The target is a betaproteobacterial protein with an Activator of Hsp90 ATPase homologue 1/2-like C-terminal domain. The binder is an 83-residue minibinder with three helices.

Target sequence: MNPHVTAVDNTTIRLERILPGPIERVWSYVTDSKKRGQWFASGEFELKVGGKAELVFDHDNLSDERYPADALKHKGKVVTGTVVRCEPPHLLTFNWGPNPTDSEITFELSHSGDNVLLAITHRNIQTRDLKVNYASGWDTHTAILEDILTGTPRRPFWTAHRELVKSYEQRI

Starting binder sequence: HRSSPRIRALKNEARALQRELVAAYNRWQRSGSPADERAYEAMQREFNRDIQRKAAQLAELRRNSDDDDDDDLAELLLFLYSI

The predicted pose of the binder on its target:
Amino acid sequence: MNPHVTAVDNTTIRLERILPGPIERVWSYVTDSKKRGQWFASGEFELKVGGKAELVFDHDNLSDERYPADALKHKGKVVTGTVVRCEPPHLLTFNWGPNPTDSEITFELSHSGDNVLLAITHRNIQTRDLKVNYASGWDTHTAILEDILTGTPRRPFWTAHRELVKSYEQRI
Amino acid sequence: HRSSPRIRALKNEARALQRELVAAYNRWQRSGSPADERAYEAMQREFNRDIQRKAAQLAELRRNSDDDDDDDLAELLLFLYSI
Repeated sequence: MNPHVTAVDNTTIRLERILPGPIERVWSYVTDSKKRGQWFASGEFELKVGGKAELVFDHDNLSDERYPADALKHKGKVVTGTVVRCEPPHLLTFNWGPNPTDSEITFELSHSGDNVLLAITHRNIQTRDLKVNYASGWDTHTAILEDILTGTPRRPFWTAHRELVKSYEQRI
Repeated sequence: HRSSPRIRALKNEARALQRELVAAYNRWQRSGSPADERAYEAMQREFNRDIQRKAAQLAELRRNSDDDDDDDLAELLLFLYSI
């Protein structure tokens, strides 16, 4: 398995993944609450600088694999941040909470022939455990997005995530 | 490694609520009853509200302190902000 996430530095990771186009479709899966809820989290984004970025997590919506008991603490969690930059259909940056020390996420979409390059840069990650979680999480979440966009059944989220955690604990 | 007593208290309270949520879920899974389902759903809503309050309390504590080598802080951050 070829990992999609690399460490840029101690507090920054980057995921890259090639997805089917067109770019406006991929953009809609990043920006639309319902579509984003199929692979990551629902919630409304005000797509302008200073706009609200609300994320509502329910991993029972990501695949047929239900939450294991030890992950139930995450079901229904809401994180609210602020849009820092938005340039449709190519760029969305938002922060991950209300504090200046909170991490920041950038989604970048660019053309790759008939396909789309998705890059996710997650910076200002506060702890090693979060770095491992975010590397494993972005890899797993975007794998589900790939399943959706290629028209294949969404893979079992928690099974895939456990394998990626083992990998990223060693390398990230 | 020094731990802030207030951050430790927030972590311990979050863990206790997590244990109650899991207990309610397991009870519903064993019984299949509508009453246990409603109890779990109510507990889940209360848990989510409490977690949001704890995130706000943590943000306030961090503005008034810069104790960044705190194991309880690291655990609470993972609890609140993992994906």

The site includes a stretch of the target from Ala69 to Val78, a helix and loop from Gln126 to Tyr134, and the aromatic residues Phe57 and Trp96. All structures and effects described here come from computational prediction, and none has been measured. Each step mutates the template, meaning the best design so far, and is compared with it.

## Step 1: Position 82

Gain, loss or no change in predicted binding from p.Ser82Gly?

Result: A large gain. In the binder's tail, Ser82 hydrogen-bonds to target His74 and, through its backbone, to target Lys77. Gly82 reaches both with its backbone alone. Binder Tyr81 loses its contact with target Trp96, but binder Leu21, Val22 and Gln44 pick up contacts with target Ala69 and Leu72.

Glycine allows backbone angles that other residues resist, which may let the tail and helices settle against the target together. This design becomes the template.

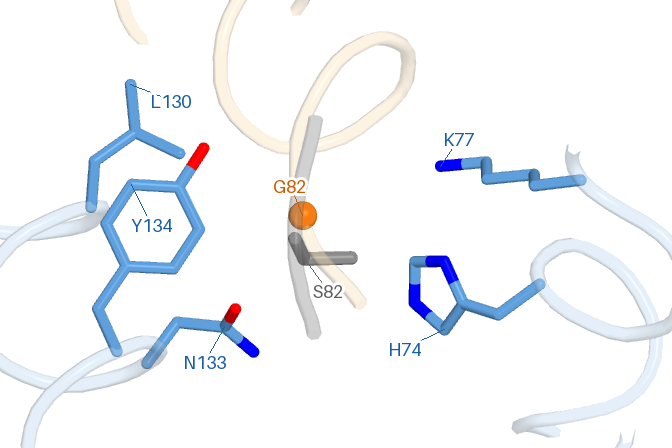
The p.Ser82Gly mutation near target His74 and Lys77, with the old side chain in gray, the new one in orange and target residues in blue. Only one of the repeated predictions is pictured each time, with dashes for its possible hydrogen bonds; the description keeps to bonds found in a majority of the models.

## Step 2: Positions 25, 48, 81 and 83

Does p.Tyr25Val + p.Asn48Tyr + p.Tyr81Pro + p.Ile83Phe leave the predicted affinity intact?

Result: No, it drops sharply. The pose shifts, and the binder's first helix trades contacts with target Ala69 and Leu72 for Lys73, although Val25 still touches Leu72. Binder Tyr48 loses asparagine's hydrogen bonds to the target backbone, and Pro81 loses the backbone bond to target Tyr134.

Binder Phe83 reaches further among the target's aromatics, including Phe40 and Trp138, yet those extra contacts do not rescue the combination. The template stays.

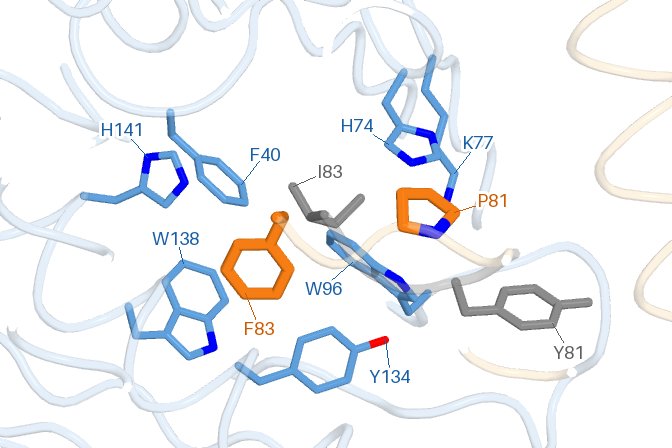
The p.Ile83Phe and p.Tyr81Pro mutations with target Phe40, His74, Trp96, Tyr134 and Trp138.

## Step 3: Positions 25 and 48

After p.Tyr25Leu + p.Asn48Trp, how well is this binder predicted to bind?

Result: Probably much less well than before. Binder Leu25 packs against target Leu72, as tyrosine does. In helix 2, Trp48 keeps asparagine's hydrogen bond to the backbone of target Lys75 but loses the one to Gly76, lying against His74, Gly76 and Lys77.

The contacts that binder Leu21, Val22 and Gln44 gained in step 1 disappear. The bulky indole may push the helices away, though position 25 could contribute too. Neither mutation is kept.

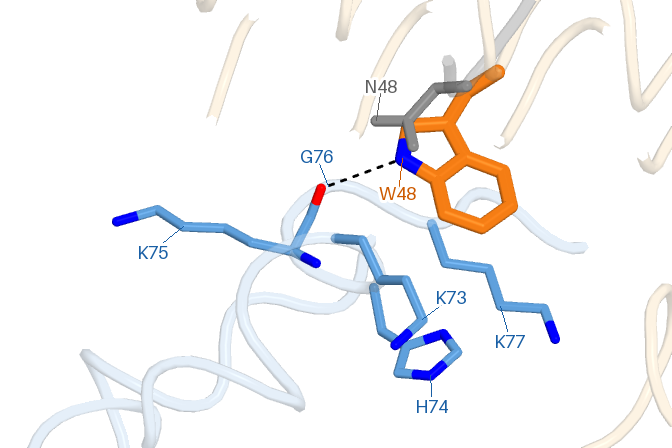
The p.Asn48Trp mutation beside target residues Lys73 to Lys77.

## Step 4: Positions 67 and 78

Gain, loss or no change in predicted binding from p.Asp67Gly + p.Leu78Phe?

Result: Essentially no change. Binder position 67 lies in an acidic loop and has no lasting target contact in either form. In helix 3, Phe78 retains leucine's packing against target Asp129 and Asn133 but loses Leu130. This largely polar patch seems to accept a ring without rewarding it, and the template stays.

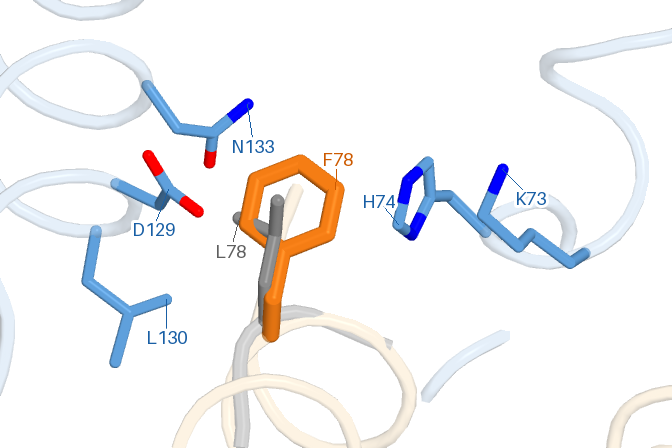
The p.Leu78Phe mutation near target Asp129, Leu130 and Asn133.

## Step 5: Positions 33, 78, 81 and 82

Does p.Ser33Thr + p.Leu78Phe + p.Tyr81Leu + p.Gly82Ser preserve the predicted affinity?

Result: No, it falls a long way. Binder position 33 is off the interface, and Phe78 touches the same residues as leucine. Leu81 keeps the backbone bond to target Tyr134 while its packing moves from Thr101 to Leu130.

Ser82 returns to its original hydrogen bonds, and the helix contacts with target Ala69 and Leu72 gained in step 1 vanish. That makes the loss of glycine the leading suspect, although it is not isolated here. The set is dropped.

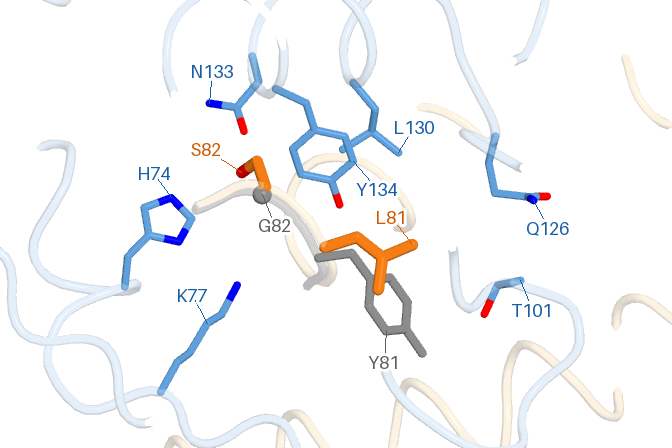
The p.Tyr81Leu and p.Gly82Ser mutations with target His74, Lys77, Thr101, Leu130 and Tyr134.

## Step 6: Position 48

How well is the binder expected to bind after p.Asn48Tyr?

Result: Probably far less well. Binder Tyr48 still hydrogen-bonds to the backbone of target Lys75 and Gly76, and it adds packing against both. Elsewhere, binder Gln44 loses its bond to the backbone of target Leu72, and binder Phe79 loses its backbone bond to target Lys77.

A large ring here seems to satisfy its own partners at its neighbors' expense, which also fits steps 2 and 3. The template keeps Asn48.

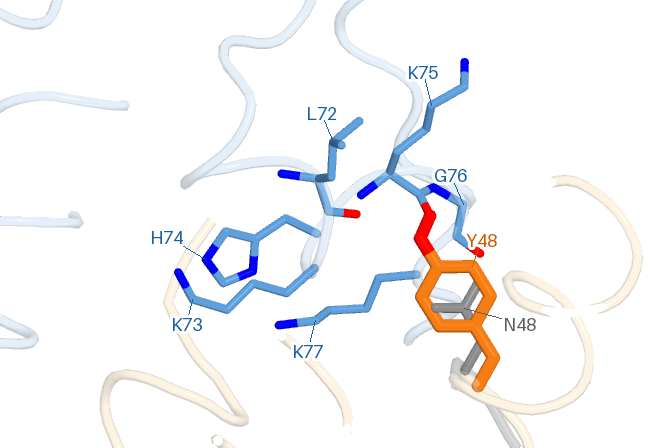
The p.Asn48Tyr mutation beside target residues Leu72 to Lys77.

## Step 7: Positions 18 and 66

Gain, loss or no change in predicted binding from p.Gln18Asp + p.Asp66Pro?

Result: A gain. In the binder's first helix, Asp18 packs against target Lys73, as glutamine does. Pro66, like the aspartate it replaces, has no stable target contact. Binder Gln44 loses its hydrogen bonds to the target backbone, so the contacts alone do not explain the improvement.

A negative charge may suit the neighboring lysine, or proline may stiffen the loop. The pair enters the template together.

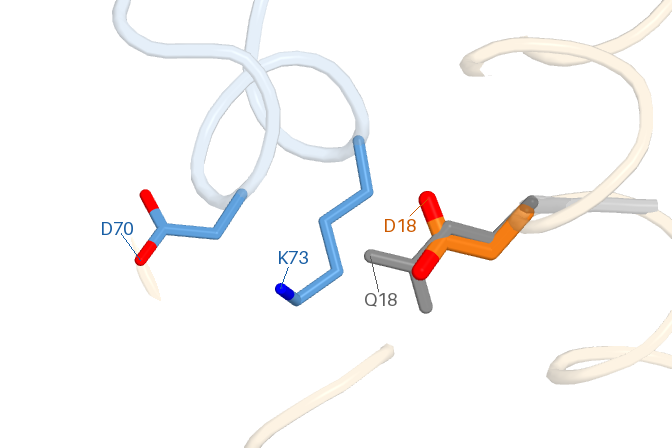
The p.Gln18Asp mutation near target Asp70 and Lys73.

## Step 8: Positions 22, 74, 78 and 79

Does predicted affinity hold up under p.Val22Ile + p.Ala74Lys + p.Leu78Gln + p.Phe79Met?

Result: It actually increases. Binder Ile22 keeps valine's contact with target Ala69, and binder Lys74 grazes target Thr127. Gln78 still packs on target Asp129, and exchanges leucine's packing on Leu130 and Asn133 for a hydrogen bond to the Leu130 backbone. Met79 gives up phenylalanine's contact with target Lys73 but keeps the backbone bond to Lys77.

Binder Gln44 also regains its bonds to the backbone of target Leu72 and Lys75. The added hydrogen bonding is a plausible cause, but no single mutation can take the credit. All four join the template.

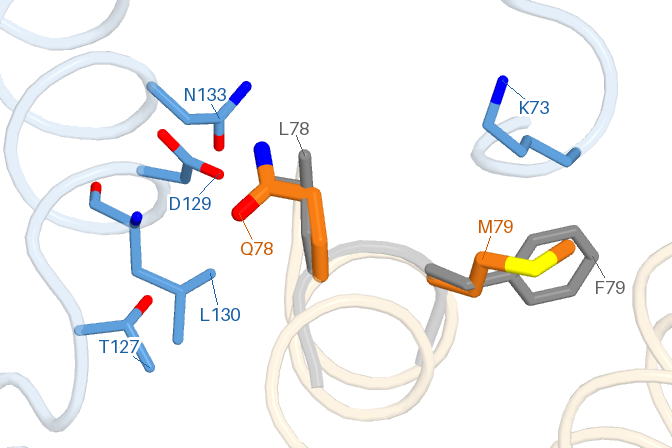
The p.Leu78Gln and p.Phe79Met mutations with target Lys73, Asp129, Leu130 and Asn133.

## Step 9: Positions 74 and 77

After p.Lys74Thr + p.Leu77Gln, how well should the binder bind?

Result: Much less well, the model predicts. Binder Thr74 packs on target Asp129 in place of lysine's faint contact with Thr127. Binder Leu77 rests against target Gln126, whereas Gln77 only brushes Gln126, Thr127 and Leu130.

Losing that nonpolar packing may be the cost, as may removing a positive charge near target Asp129. The template is unchanged.

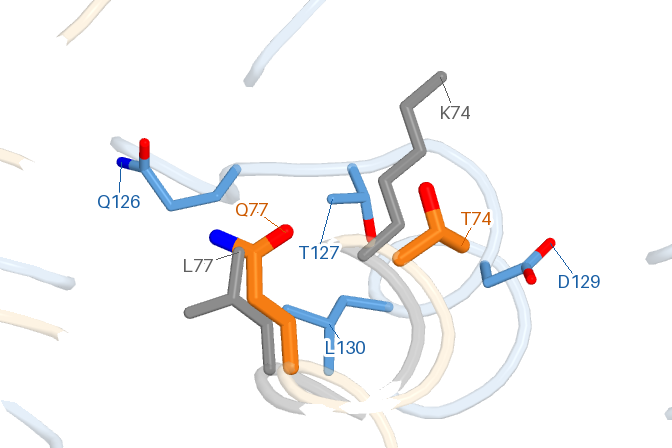
The p.Leu77Gln and p.Lys74Thr mutations with target Gln126, Thr127, Asp129 and Leu130.

## Step 10: Position 83

Gain, loss or no change in predicted binding from p.Ile83Gln?

Result: A loss. The binder's last residue packs against target Phe57 and Trp96 and makes a backbone bond to Asn133 in both versions. With the same partners, the difference probably lies in chemistry: an amide sheds water to sit among aromatic rings, with no side-chain hydrogen bond to repay it. Ile83 stays.

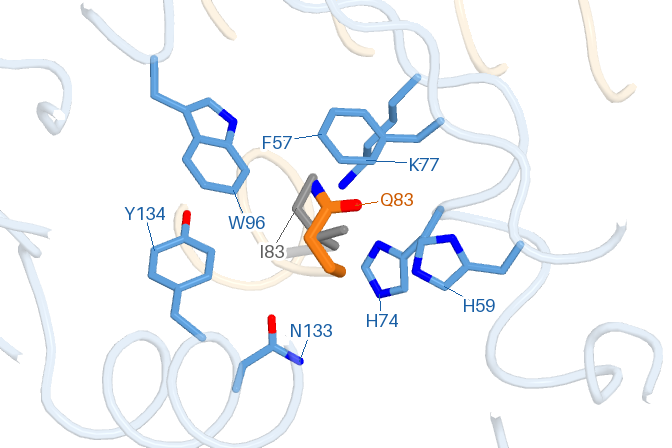
The p.Ile83Gln mutation near target Phe57, Trp96 and Asn133.

## Step 11: Positions 68 and 71

Does p.Asp68Val + p.Asp71Glu leave the predicted affinity intact?

Result: No, it drops steeply. Neither binder position touches the target consistently, before or after. Binder Ile51 and Leu77 even gain contacts, with target Lys77 and Thr127 respectively, so the contacts do not account for the loss.

These aspartates lie around the start of helix 3, where aspartate often stabilizes a helix, so an effect on the binder's own structure is possible. Both are retained.

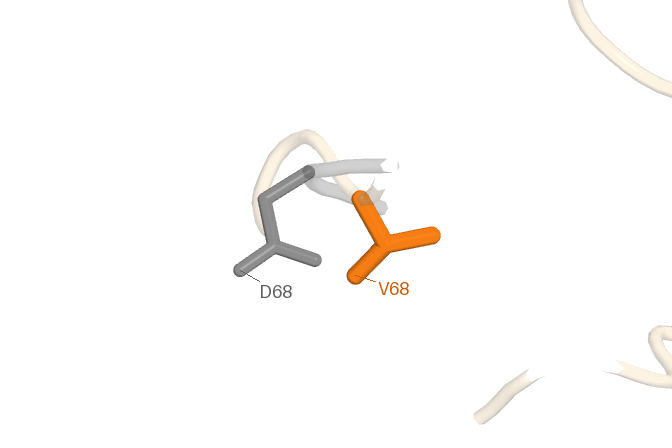
The p.Asp68Val mutation, with no target residue close enough to be drawn.

## Step 12: Positions 52 and 81

With p.Gln52Met + p.Tyr81Thr, how well is the binder predicted to bind?

Result: Probably far less well, and in a different pose. Binder Gln52 only skims target Val78, while Met52 packs against Gln126 and Leu130. Binder Thr81 touches target Tyr134 but loses tyrosine's backbone bond to it, along with the packing on Leu130.

A shorter side chain at 81 may loosen the tail, or methionine may favor another placement. Neither is carried forward.

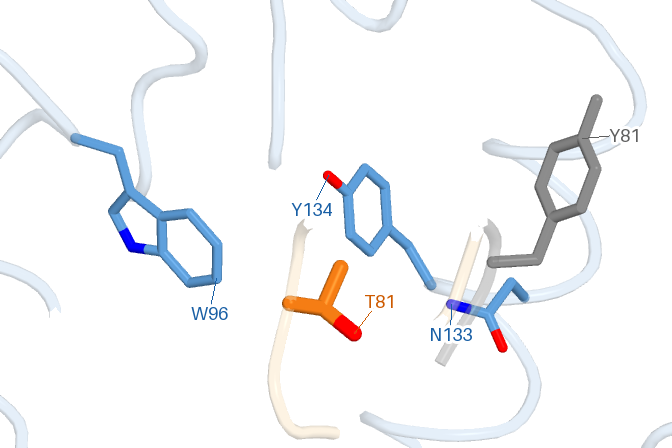
The p.Tyr81Thr mutation near target Trp96, Asn133 and Tyr134, with the old binder laid onto the new pose.

## Step 13: Positions 59, 77, 80 and 83

Gain, loss or no change in predicted binding from p.Ala59Val + p.Leu77Phe + p.Leu80Asn + p.Ile83Lys?

Result: A large loss. The model cannot place this binder reliably, so its new contacts are unknown. In the template, binder Ala59 grazes target Asn99, Leu77 packs on Gln126, Leu80 makes a backbone bond to Lys77, and Ile83 meets Phe57 and Trp96.

A charge at 83 is a plausible problem given step 10, but the other mutations may share the blame. The template stands.

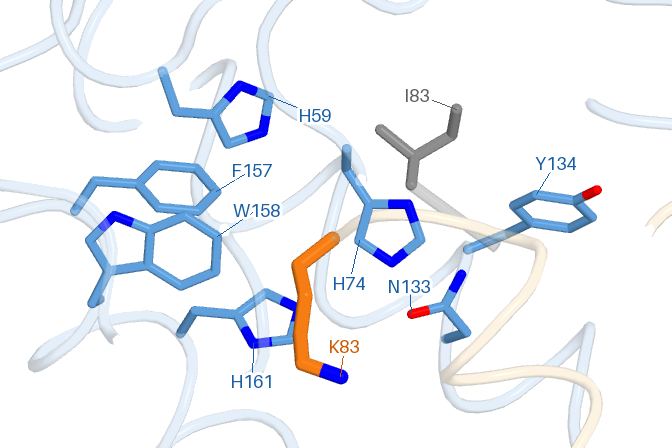
The p.Ile83Lys mutation with target His59, His74, Asn133, Tyr134 and Trp158.

## Step 14: Position 15

Is predicted affinity intact after p.Arg15Val?

Result: Yes, it is about the same. Position 15, in the binder's first helix, makes no persistent target contact as either arginine or valine, so its charge appears dispensable. With nothing gained, the template keeps Arg15.

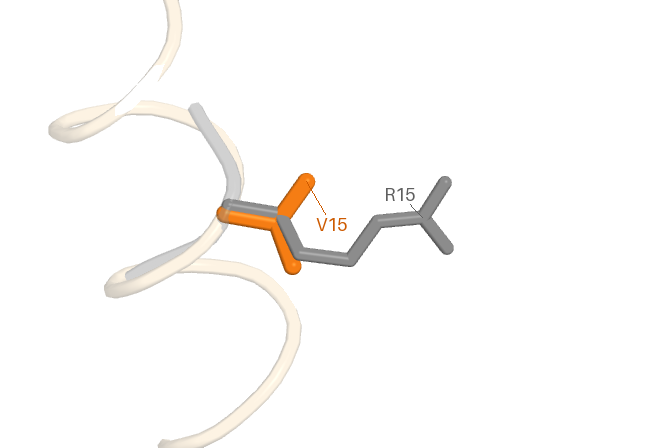
The p.Arg15Val mutation, with no target residue near enough to be shown.

## Step 15: Positions 22, 40, 62 and 77

After p.Ile22Glu + p.Tyr40Phe + p.Arg62Phe + p.Leu77Glu, how well is the binder expected to bind?

Result: Probably much less well, and no trustworthy pose emerges. In the template, binder Ile22 and Tyr40 pack on target Ala69 and Leu72, while binder Arg62 hydrogen-bonds to target Gln126 and Leu77 packs against it.

The mutations put charges at two nonpolar contacts and remove arginine's hydrogen-bonding group, any of which could matter. None is kept.

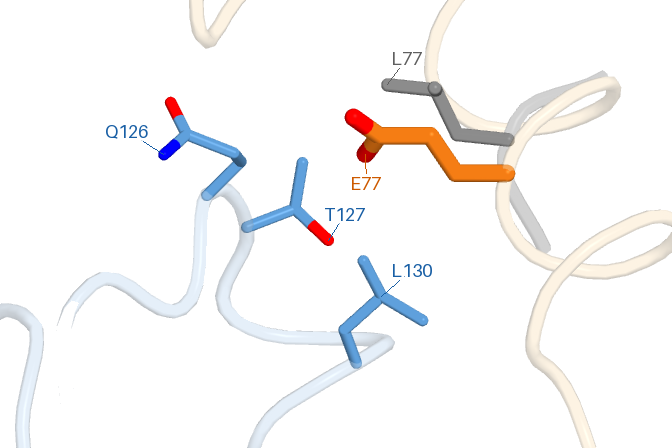
The p.Leu77Glu mutation near target Gln126, Thr127 and Leu130.

## Step 16: Positions 22 and 40

Gain, loss or no change in predicted binding from p.Ile22Arg + p.Tyr40Phe?

Result: A large loss. Binder Arg22 gives up isoleucine's packing on target Ala69 and brings a positive charge close to target Lys73. Binder Phe40 makes only glancing contact with target Leu72, where tyrosine packs against it. Binder Tyr25 and Gln44 also lose contacts with target Ala69 and Leu72.

Charge repulsion is a likely contributor, though the missing hydroxyl is never tested alone. The template stays.

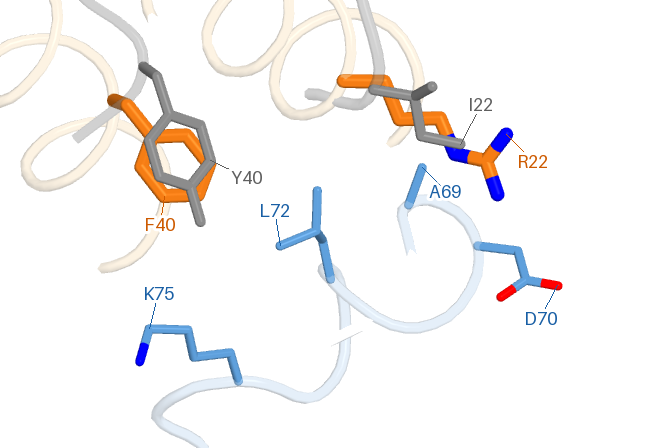
The p.Ile22Arg and p.Tyr40Phe mutations with target Ala69, Asp70, Leu72 and Lys75.

## The final design

The best design comes from step 8 and carries p.Gln18Asp + p.Val22Ile + p.Asp66Pro + p.Ala74Lys + p.Leu78Gln + p.Phe79Met + p.Ser82Gly. It is predicted to bind far better than the starting binder, with a confidently modelled interface.

Final binder sequence: HRSSPRIRALKNEARALDRELIAAYNRWQRSGSPADERAYEAMQREFNRDIQRKAAQLAELRRNSPDDDDDDLKELLQMLYGI

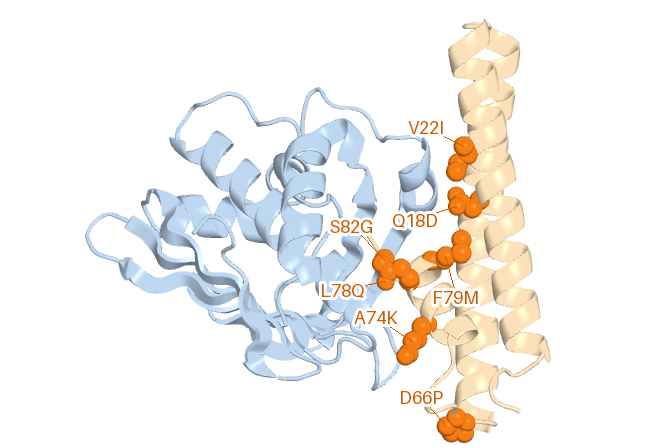
The whole final complex, with the target in pale blue, the binder in pale orange and side chains that differ from the start as orange spheres.

## What this target wants

The predictions favor a binder whose first two helices cover target Ala69 and Leu72 with nonpolar and aromatic side chains: Leu21, Ile22, Tyr25 and Tyr40. Binder Asp18 and Phe47 meet target Lys73, and the amides of Gln44 and Asn48 bond to the nearby target backbone. Position 48 does best as a compact polar residue.

At the binder's other end, the predictions favor glycine at 82, which has the clearest single-mutation support, and a hydrophobic residue at 83 against target Phe57 and Trp96. Binder residues 79, 80 and 82 hold target Lys77 through backbone bonds. Evidence from combined mutations also supports keeping binder Leu77 and Arg62 against target Gln126, and Tyr81 against Leu130. Binder position 78 is more permissive, accepting leucine, phenylalanine or glutamine.

The predictions disfavor large rings at binder position 48, serine at 82 and polar side chains at 83. Less directly, they argue against a charge at 22 and against replacing Asp68 and Asp71 together, even though neither has a steady contact with the target.